A lone tryptophan sits among leucine, methionine and serine side chains on a helical face of the target, a HigA-family addiction module antidote protein from Aeromonas. A nanobody modelled against this face was mutated stepwise, with each candidate made from the best design so far, the incumbent. All structures and binding outcomes here were computed, and none was measured.

Target sequence: MHNPPHPGELLGKKIGLKIAEAARRLGVSRVSLSRVVNCRASLTSELAYRLELAGCGMASSWLAMQNDYDLAVIRKGPQPAVKALHNEEEIK

Starting nanobody: EVQLVESGGGLVQAGGSLRLSCVASGIISEKSFMAWYRQPPGNERDWVATIFSSFTFYADSVKGRFTVSRDNAKNTLYLQMNSLEPEDTATYYCWDSKKDIWGQGTLVTVSS

This is the structural model for those sequences.
Amino acid sequence: MHNPPHPGELLGKKIGLKIAEAARRLGVSRVSLSRVVNCRASLTSELAYRLELAGCGMASSWLAMQNDYDLAVIRKGPQPAVKALHNEEEIK
Amino acid sequence: EVQLVESGGGLVQAGGSLRLSCVASGIISEKSFMAWYRQPPGNERDWVATIFSSFTFYADSVKGRFTVSRDNAKNTLYLQMNSLEPEDTATYYCWDSKKDIWGQGTLVTVSS
Repeated sequence: MHNPPHPGELLGKKIGLKIAEAARRLGVSRVSLSRVVNCRASLTSELAYRLELAGCGMASSWLAMQNDYDLAVIRKGPQPAVKALHNEEEIK
Repeated sequence: EVQLVESGGGLVQAGGSLRLSCVASGIISEKSFMAWYRQPPGNERDWVATIFSSFTFYADSVKGRFTVSRDNAKNTLYLQMNSLEPEDTATYYCWDSKKDIWGQGTLVTVSS
């Protein structure tokens, strides 16, 4: 069973430029962008918006993909005993 | 309002094929991601395939057997499922990242 792809996988394929040049155009460090493309760091809302301004997808789509990945990872990990915030009998 | 409607599910024998469709009521954007997920009975929803522009990605369990595609003129996302196995039994859902919405699902049952 696999998680949905980290957005870095798609970003790496979509950029079409060397990482150094893409980083310059996006106004981020080469290291920061490289970590996202190599799926070692989250694609932040700031980067998502800069990608949209640069004509590379929509910020909301990038963030939705990141959220989907993050939730898939969390669901497969251990959880403490979590109690409902409300009893079913008290729910309106 | 954008809605997604899945269809094409049914009962099929192991080794068979099905083609699922997901029709969007609004225009599908090349700048958004679309995906197929599935929920096996009694289990959580799992990722199956994603399409973005011309790029496609697949879960390892379906790679080589399933193909995701879309027809922008018809606002339709497809999932061609070949060499079906009983483990592929699930309700299949379509997802559009632009509005973070899901369809109602279409049931696929693969008999041994």

Initially, binder Phe33 in CDR1 rested against that tryptophan, Trp62, and target Leu10, Ser61 and Met65. The binder's CDR2 laid Phe52, Phe55 and Phe57 along the target helix bearing Leu10, Lys13 and Lys14.

## Candidate 1

The K31S/F55S variant was predicted to engage the target less strongly than the incumbent. Binder Lys31 had leaned on target Met58, and Phe55 on target Lys13 and Lys14. Serines offer little nonpolar surface for such contacts, but the variant could not be placed reliably.

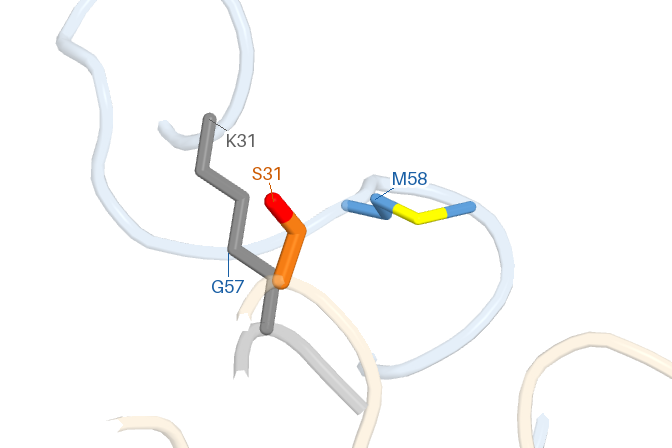
K31S beside target Gly57 and Met58, with the old side chain gray, the new one orange and target residues blue. Dashes in these pictures mark polar contacts in a single prediction; the description keeps to bonds found in a majority of the models.

## Candidate 2

S32D/F52L/F55H reduced predicted binding. Binder Ser32 had only grazed the target, whereas the two phenylalanines covered target Leu10, Lys13 and Lys14. Reduced packing or the added charge may have been responsible, though no dependable pose emerged.

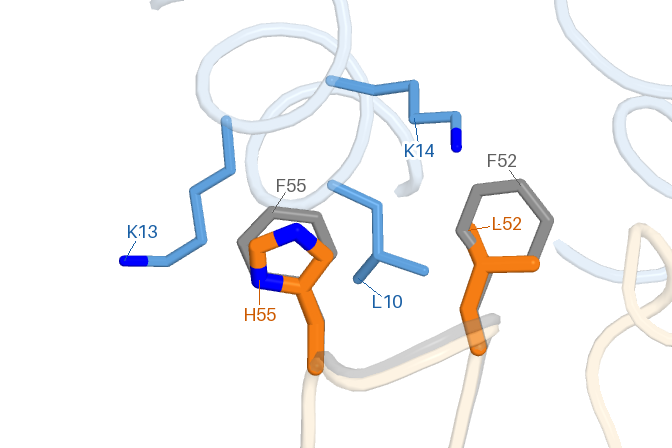
F52L and F55H laid onto the earlier pose, near target Leu10, Lys13 and Lys14.

## Candidate 3

The binder bearing K31G was expected to bind about as tightly as the incumbent, which stayed. Gly31 traded contact with target Met58 for a backbone hydrogen bond to target Ser61, and binder Phe52 reached target Trp62. These gains may have offset the loss.

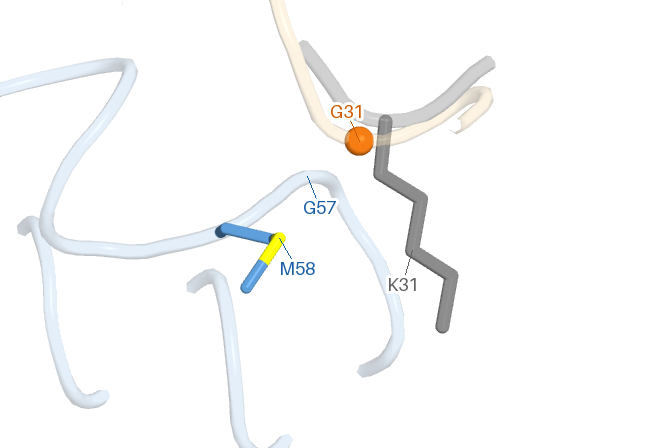
K31G beside target Gly57 and Met58.

## Candidate 4

The F52W/W95L/K98I variant's affinity was estimated to be lower than the incumbent's. Binder Phe52 had touched target Leu10 and Lys14, while CDR3's Trp95 and Lys98 met target Ala64 and Met58, respectively. Without a trustworthy pose, the cause remained unclear.

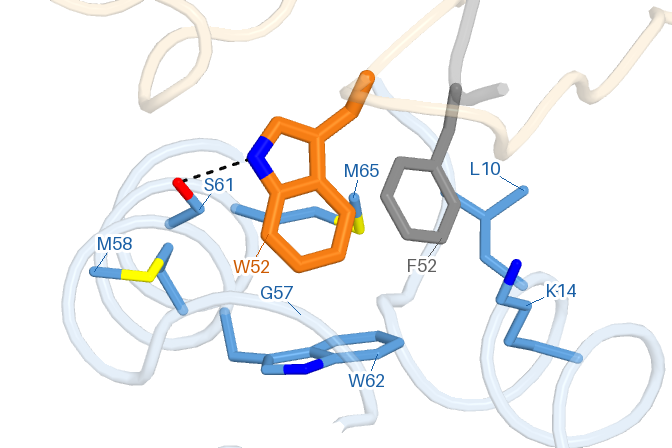
F52W among target residues including Leu10, Lys14, Trp62 and Met65.

## Candidate 5

With S97D in place, the binder underperformed the incumbent in the predictions. Ser97 in CDR3 had nestled against target Ser61 and hydrogen-bonded to it. Aspartate is larger, charged and lacks a hydroxyl donor, which may explain why no convincing complex formed.

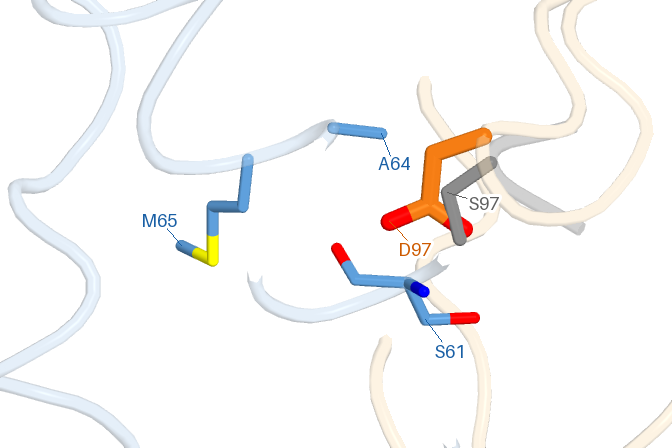
S97D laid onto the earlier pose, near target Ser61, Ala64 and Met65.

## Candidate 6

F52A/A59Y/S97E was computed to be probably a worse binder, with no reliable pose. It removed the ring touching target Leu10 and Lys14 and again put an acid in place of the serine bonded to target Ser61, both plausible costs. Binder Ala59 had made no consistent contact.

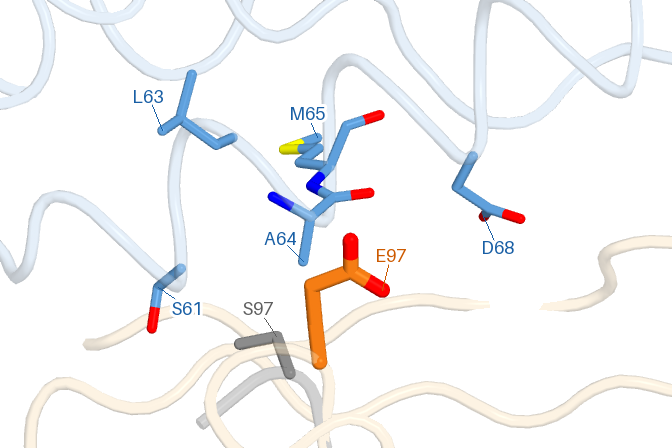
S97E laid onto the earlier pose, near target Ser61, Ala64, Met65 and Asp68.

## Candidate 7

The K31L variant was predicted to engage the target more strongly and became the incumbent. Leu31 kept contact with target Met58 and added a backbone hydrogen bond to target Ser61. Glycine had made only the bond, so combining it with nonpolar packing probably helped. Binder Phe52 and Phe57 also reached target Ser61 and Met1, respectively, while binder Trp95 left target Ala64.

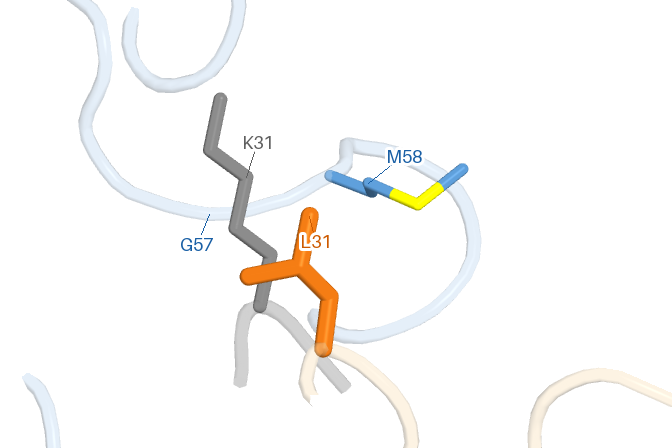
K31L beside target Gly57 and Met58.

## Candidate 8

In this binder, F55T reduced predicted binding. Phe55 had by now spanned target Leu10 and Lys13, but the shorter threonine reached only Leu10. Uncovering the lysine's hydrocarbon stem may have hurt, as may the lost contacts of binder Phe52 with target Ser61 and of binder Trp47 and Phe57 with target Met1.

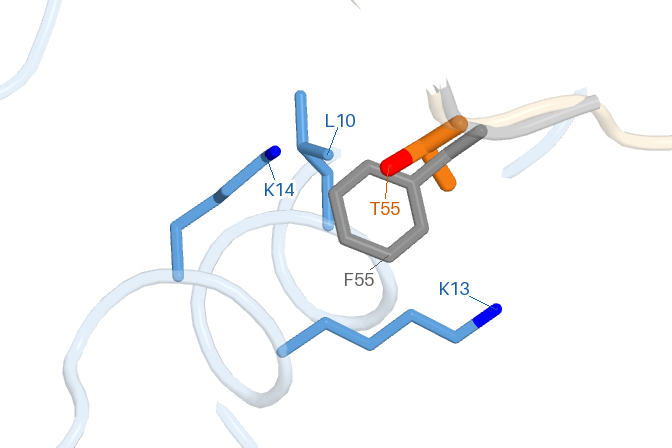
F55T beside target Leu10, Lys13 and Lys14.

## Candidate 9

The binder bearing F52L was expected to bind far less tightly than the incumbent. Phe52 had bridged target Leu10, Ser61 and Met65. Leucine perhaps could not span that surface with its neighbours unchanged, and the variant's placement was uncertain.

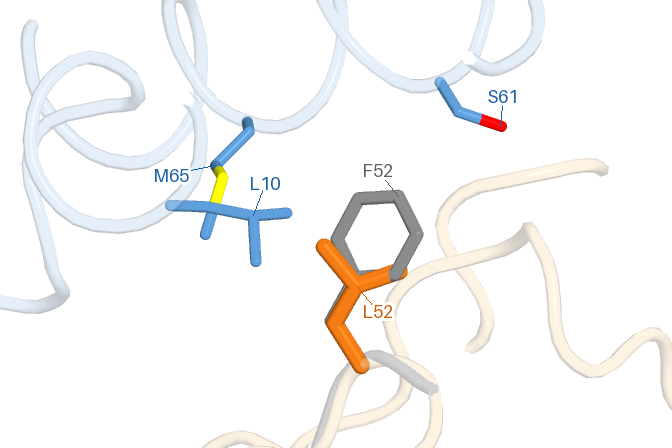
F52L laid onto the earlier pose, near target Leu10, Ser61 and Met65.

## Candidate 10

The F33I/F52L/F55T variant's affinity was estimated to be higher, making it the incumbent. The pose shifted. Where binder Phe33 had lately touched target Ala64 and Met65, Ile33 fitted against Leu10, Ser61, Trp62 and Met65, and its backbone bonded to Ser61. Binder Leu52 met target Leu10, Lys14, Gly57 and Trp62, while Thr55 lay against target Lys13 and Lys14.

Binder Leu31 switched its backbone hydrogen bond to the backbone of target Met58. Binder Ser32 gained a bond to target Ser61, and binder Tyr37 lost one to target Asp68. F52L and F55T had each lowered predicted binding alone, so Ile33 may have allowed a seating that suited them, although F33I was never tried separately.

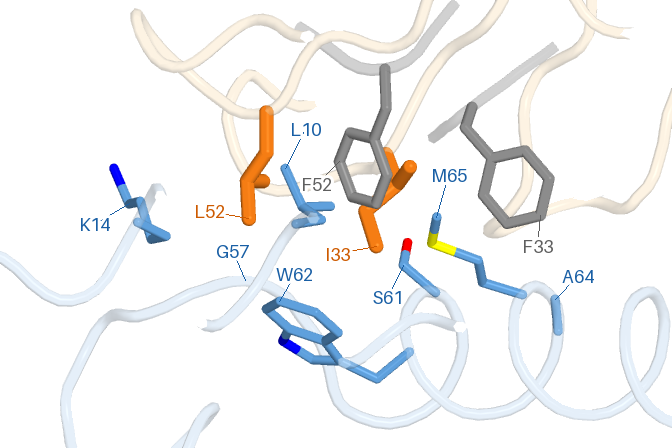
F33I and F52L among target residues including Leu10, Ser61, Trp62 and Met65.

## Candidate 11

With S32Y/L52I in place, the binder fell far below the incumbent in predicted binding and had no credible pose. Bulky tyrosine may have disrupted the hydrogen bond to target Ser61. Isoleucine, branching nearer the backbone than leucine, may also have fitted poorly against target Leu10 and Trp62.

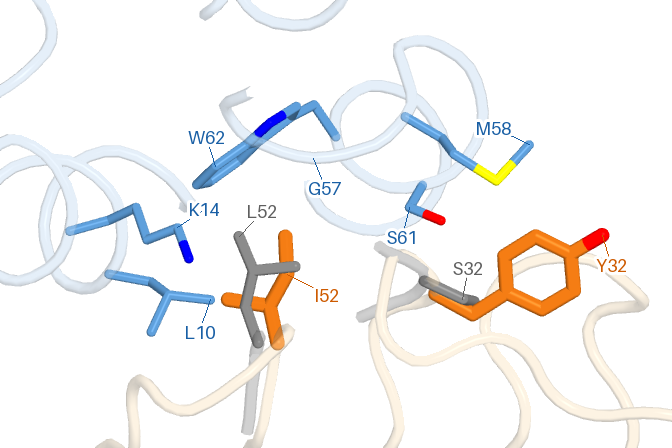
L52I and S32Y near target Leu10, Lys14, Ser61 and Trp62.

## Candidate 12

L31V/T56Y/F57Y was computed to be probably a far worse binder. Leu31 had covered target Gly57 and Met58, Thr56 had brushed target Lys13, and Phe57 had lain across target Pro5, Glu9, Leu10, Lys13 and Met65. Shorter reach in CDR1 or crowding in CDR2 was plausible, but the pose was unresolved.

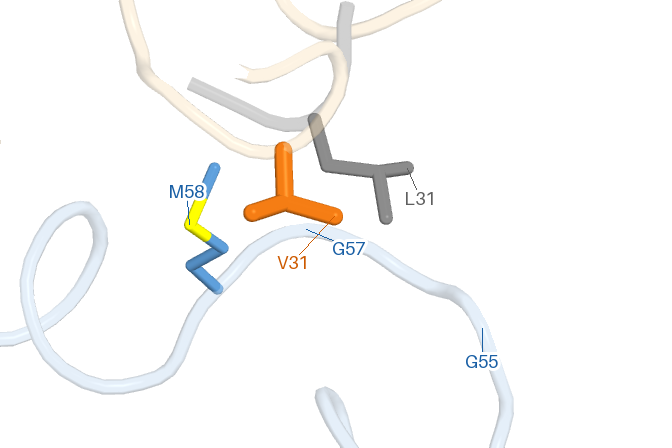
L31V laid onto the earlier pose, near target Gly55, Gly57 and Met58.

## Candidate 13

The I33V variant was predicted to engage the target less strongly than the incumbent. Valine, one carbon smaller, kept isoleucine's other contacts but no longer reached target Trp62. That gap apparently outweighed new binder contacts with target Met1 and His2.

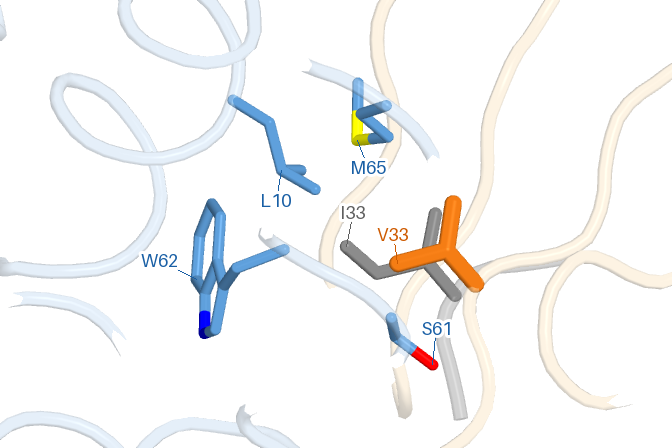
I33V beside target Leu10, Ser61, Trp62 and Met65.

## Candidate 14

F57L greatly boosted predicted binding and was carried forward. Leu57 retained target Pro5, Glu9 and Leu10 while releasing Lys13 and Met65. The backbone of binder Thr56 gained a hydrogen bond to target Lys13, though binder Ser32 lost its bond to target Ser61. The smaller side chain may have let CDR2 settle better, but the contacts hardly explained so large a gain.

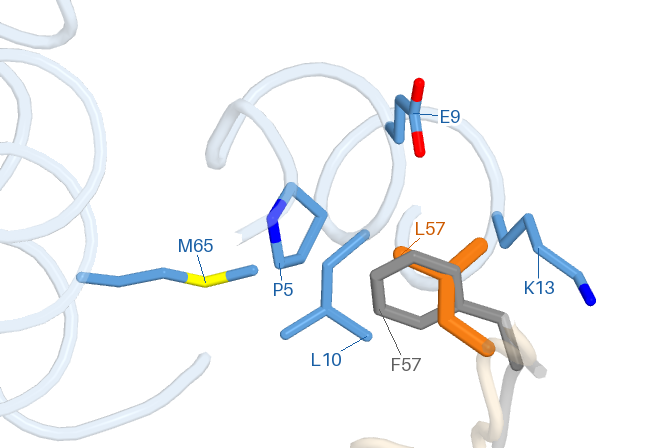
F57L beside target Pro5, Glu9, Leu10, Lys13 and Met65.

## Candidate 15

The binder bearing L52P/S53T/S97A was expected to bind far less tightly than the incumbent and could not be positioned with confidence. Proline probably sacrificed leucine's packing around target Trp62 and may have distorted CDR2, while alanine lacked the hydroxyl that bonded to target Ser61. Binder Ser53 had merely skimmed target Lys14.

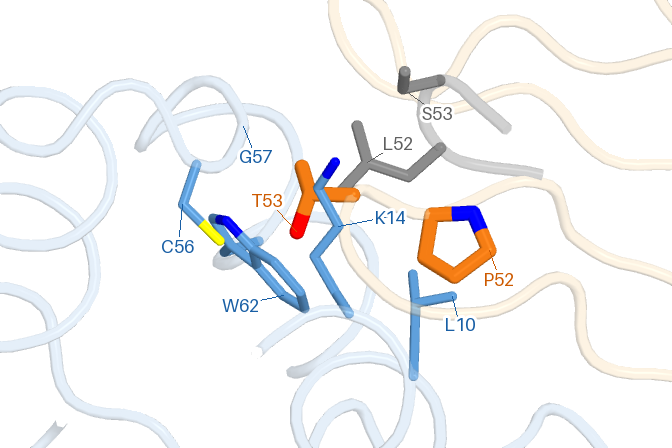
L52P and S53T laid onto the earlier pose, near target Leu10, Lys14, Gly57 and Trp62.

## Candidate 16

The K98G/D100N variant's affinity was estimated to be higher, and it replaced the incumbent. Binder Lys98 had rested on target Met58, whereas Gly98 hydrogen-bonded through its backbone to target Ser60 and Ser61, perhaps aided by glycine's flexibility. Binder Ser32 regained its bond to target Ser61, and binder Glu44 bonded to the backbone of target Met1. Binder position 100 made no lasting contact before or after, but an indirect contribution remained possible.

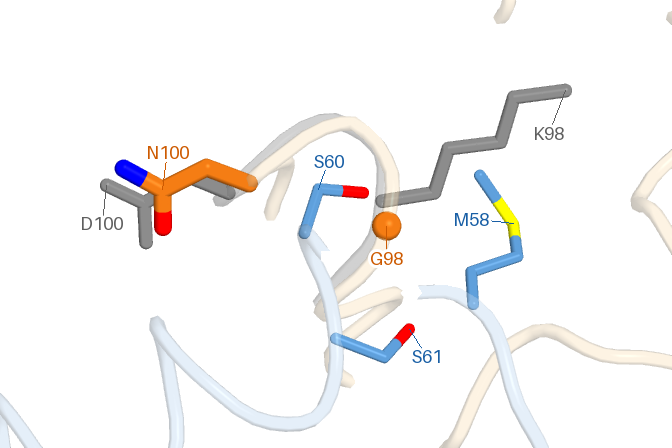
K98G and D100N, shown with target Met58, Ser60 and Ser61.

## What the predictions favored

Candidate 16 was the best overall, carrying K31L/F33I/F52L/F55T/F57L/K98G/D100N. It was predicted to bind far better than the starting nanobody, through a confidently modelled interface.

Final sequence: EVQLVESGGGLVQAGGSLRLSCVASGIISELSIMAWYRQPPGNERDWVATILSSTTLYADSVKGRFTVSRDNAKNTLYLQMNSLEPEDTATYYCWDSGKNIWGQGTLVTVSS

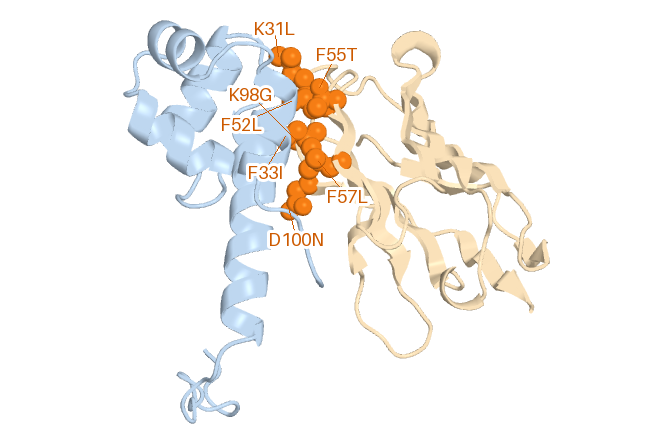
The final complex, with the target pale blue, the binder pale orange and side chains that differ from the start as orange spheres.

The predictions favored aliphatic side chains at the core: binder Ile33 and Leu52 together against target Leu10 and Trp62, Leu31 beside target Gly57, and Leu57 over target Pro5 and Leu10. Target Ser61 was the polar hub, served by the binder's small Ser32 and Ser97 and the backbones of Ile33 and Gly98. At the edges, binder Thr55 and Thr56 held target Lys13, and binder framework residues 44 to 47 lined the target's N-terminus.

They disfavored an acid at binder position 97, shortening Ile33, and combinations that put tyrosine at 32 or 57 or replaced Leu52 with isoleucine or proline. Leu52 and Thr55 were favored only together with Ile33, so the three are best treated as a set.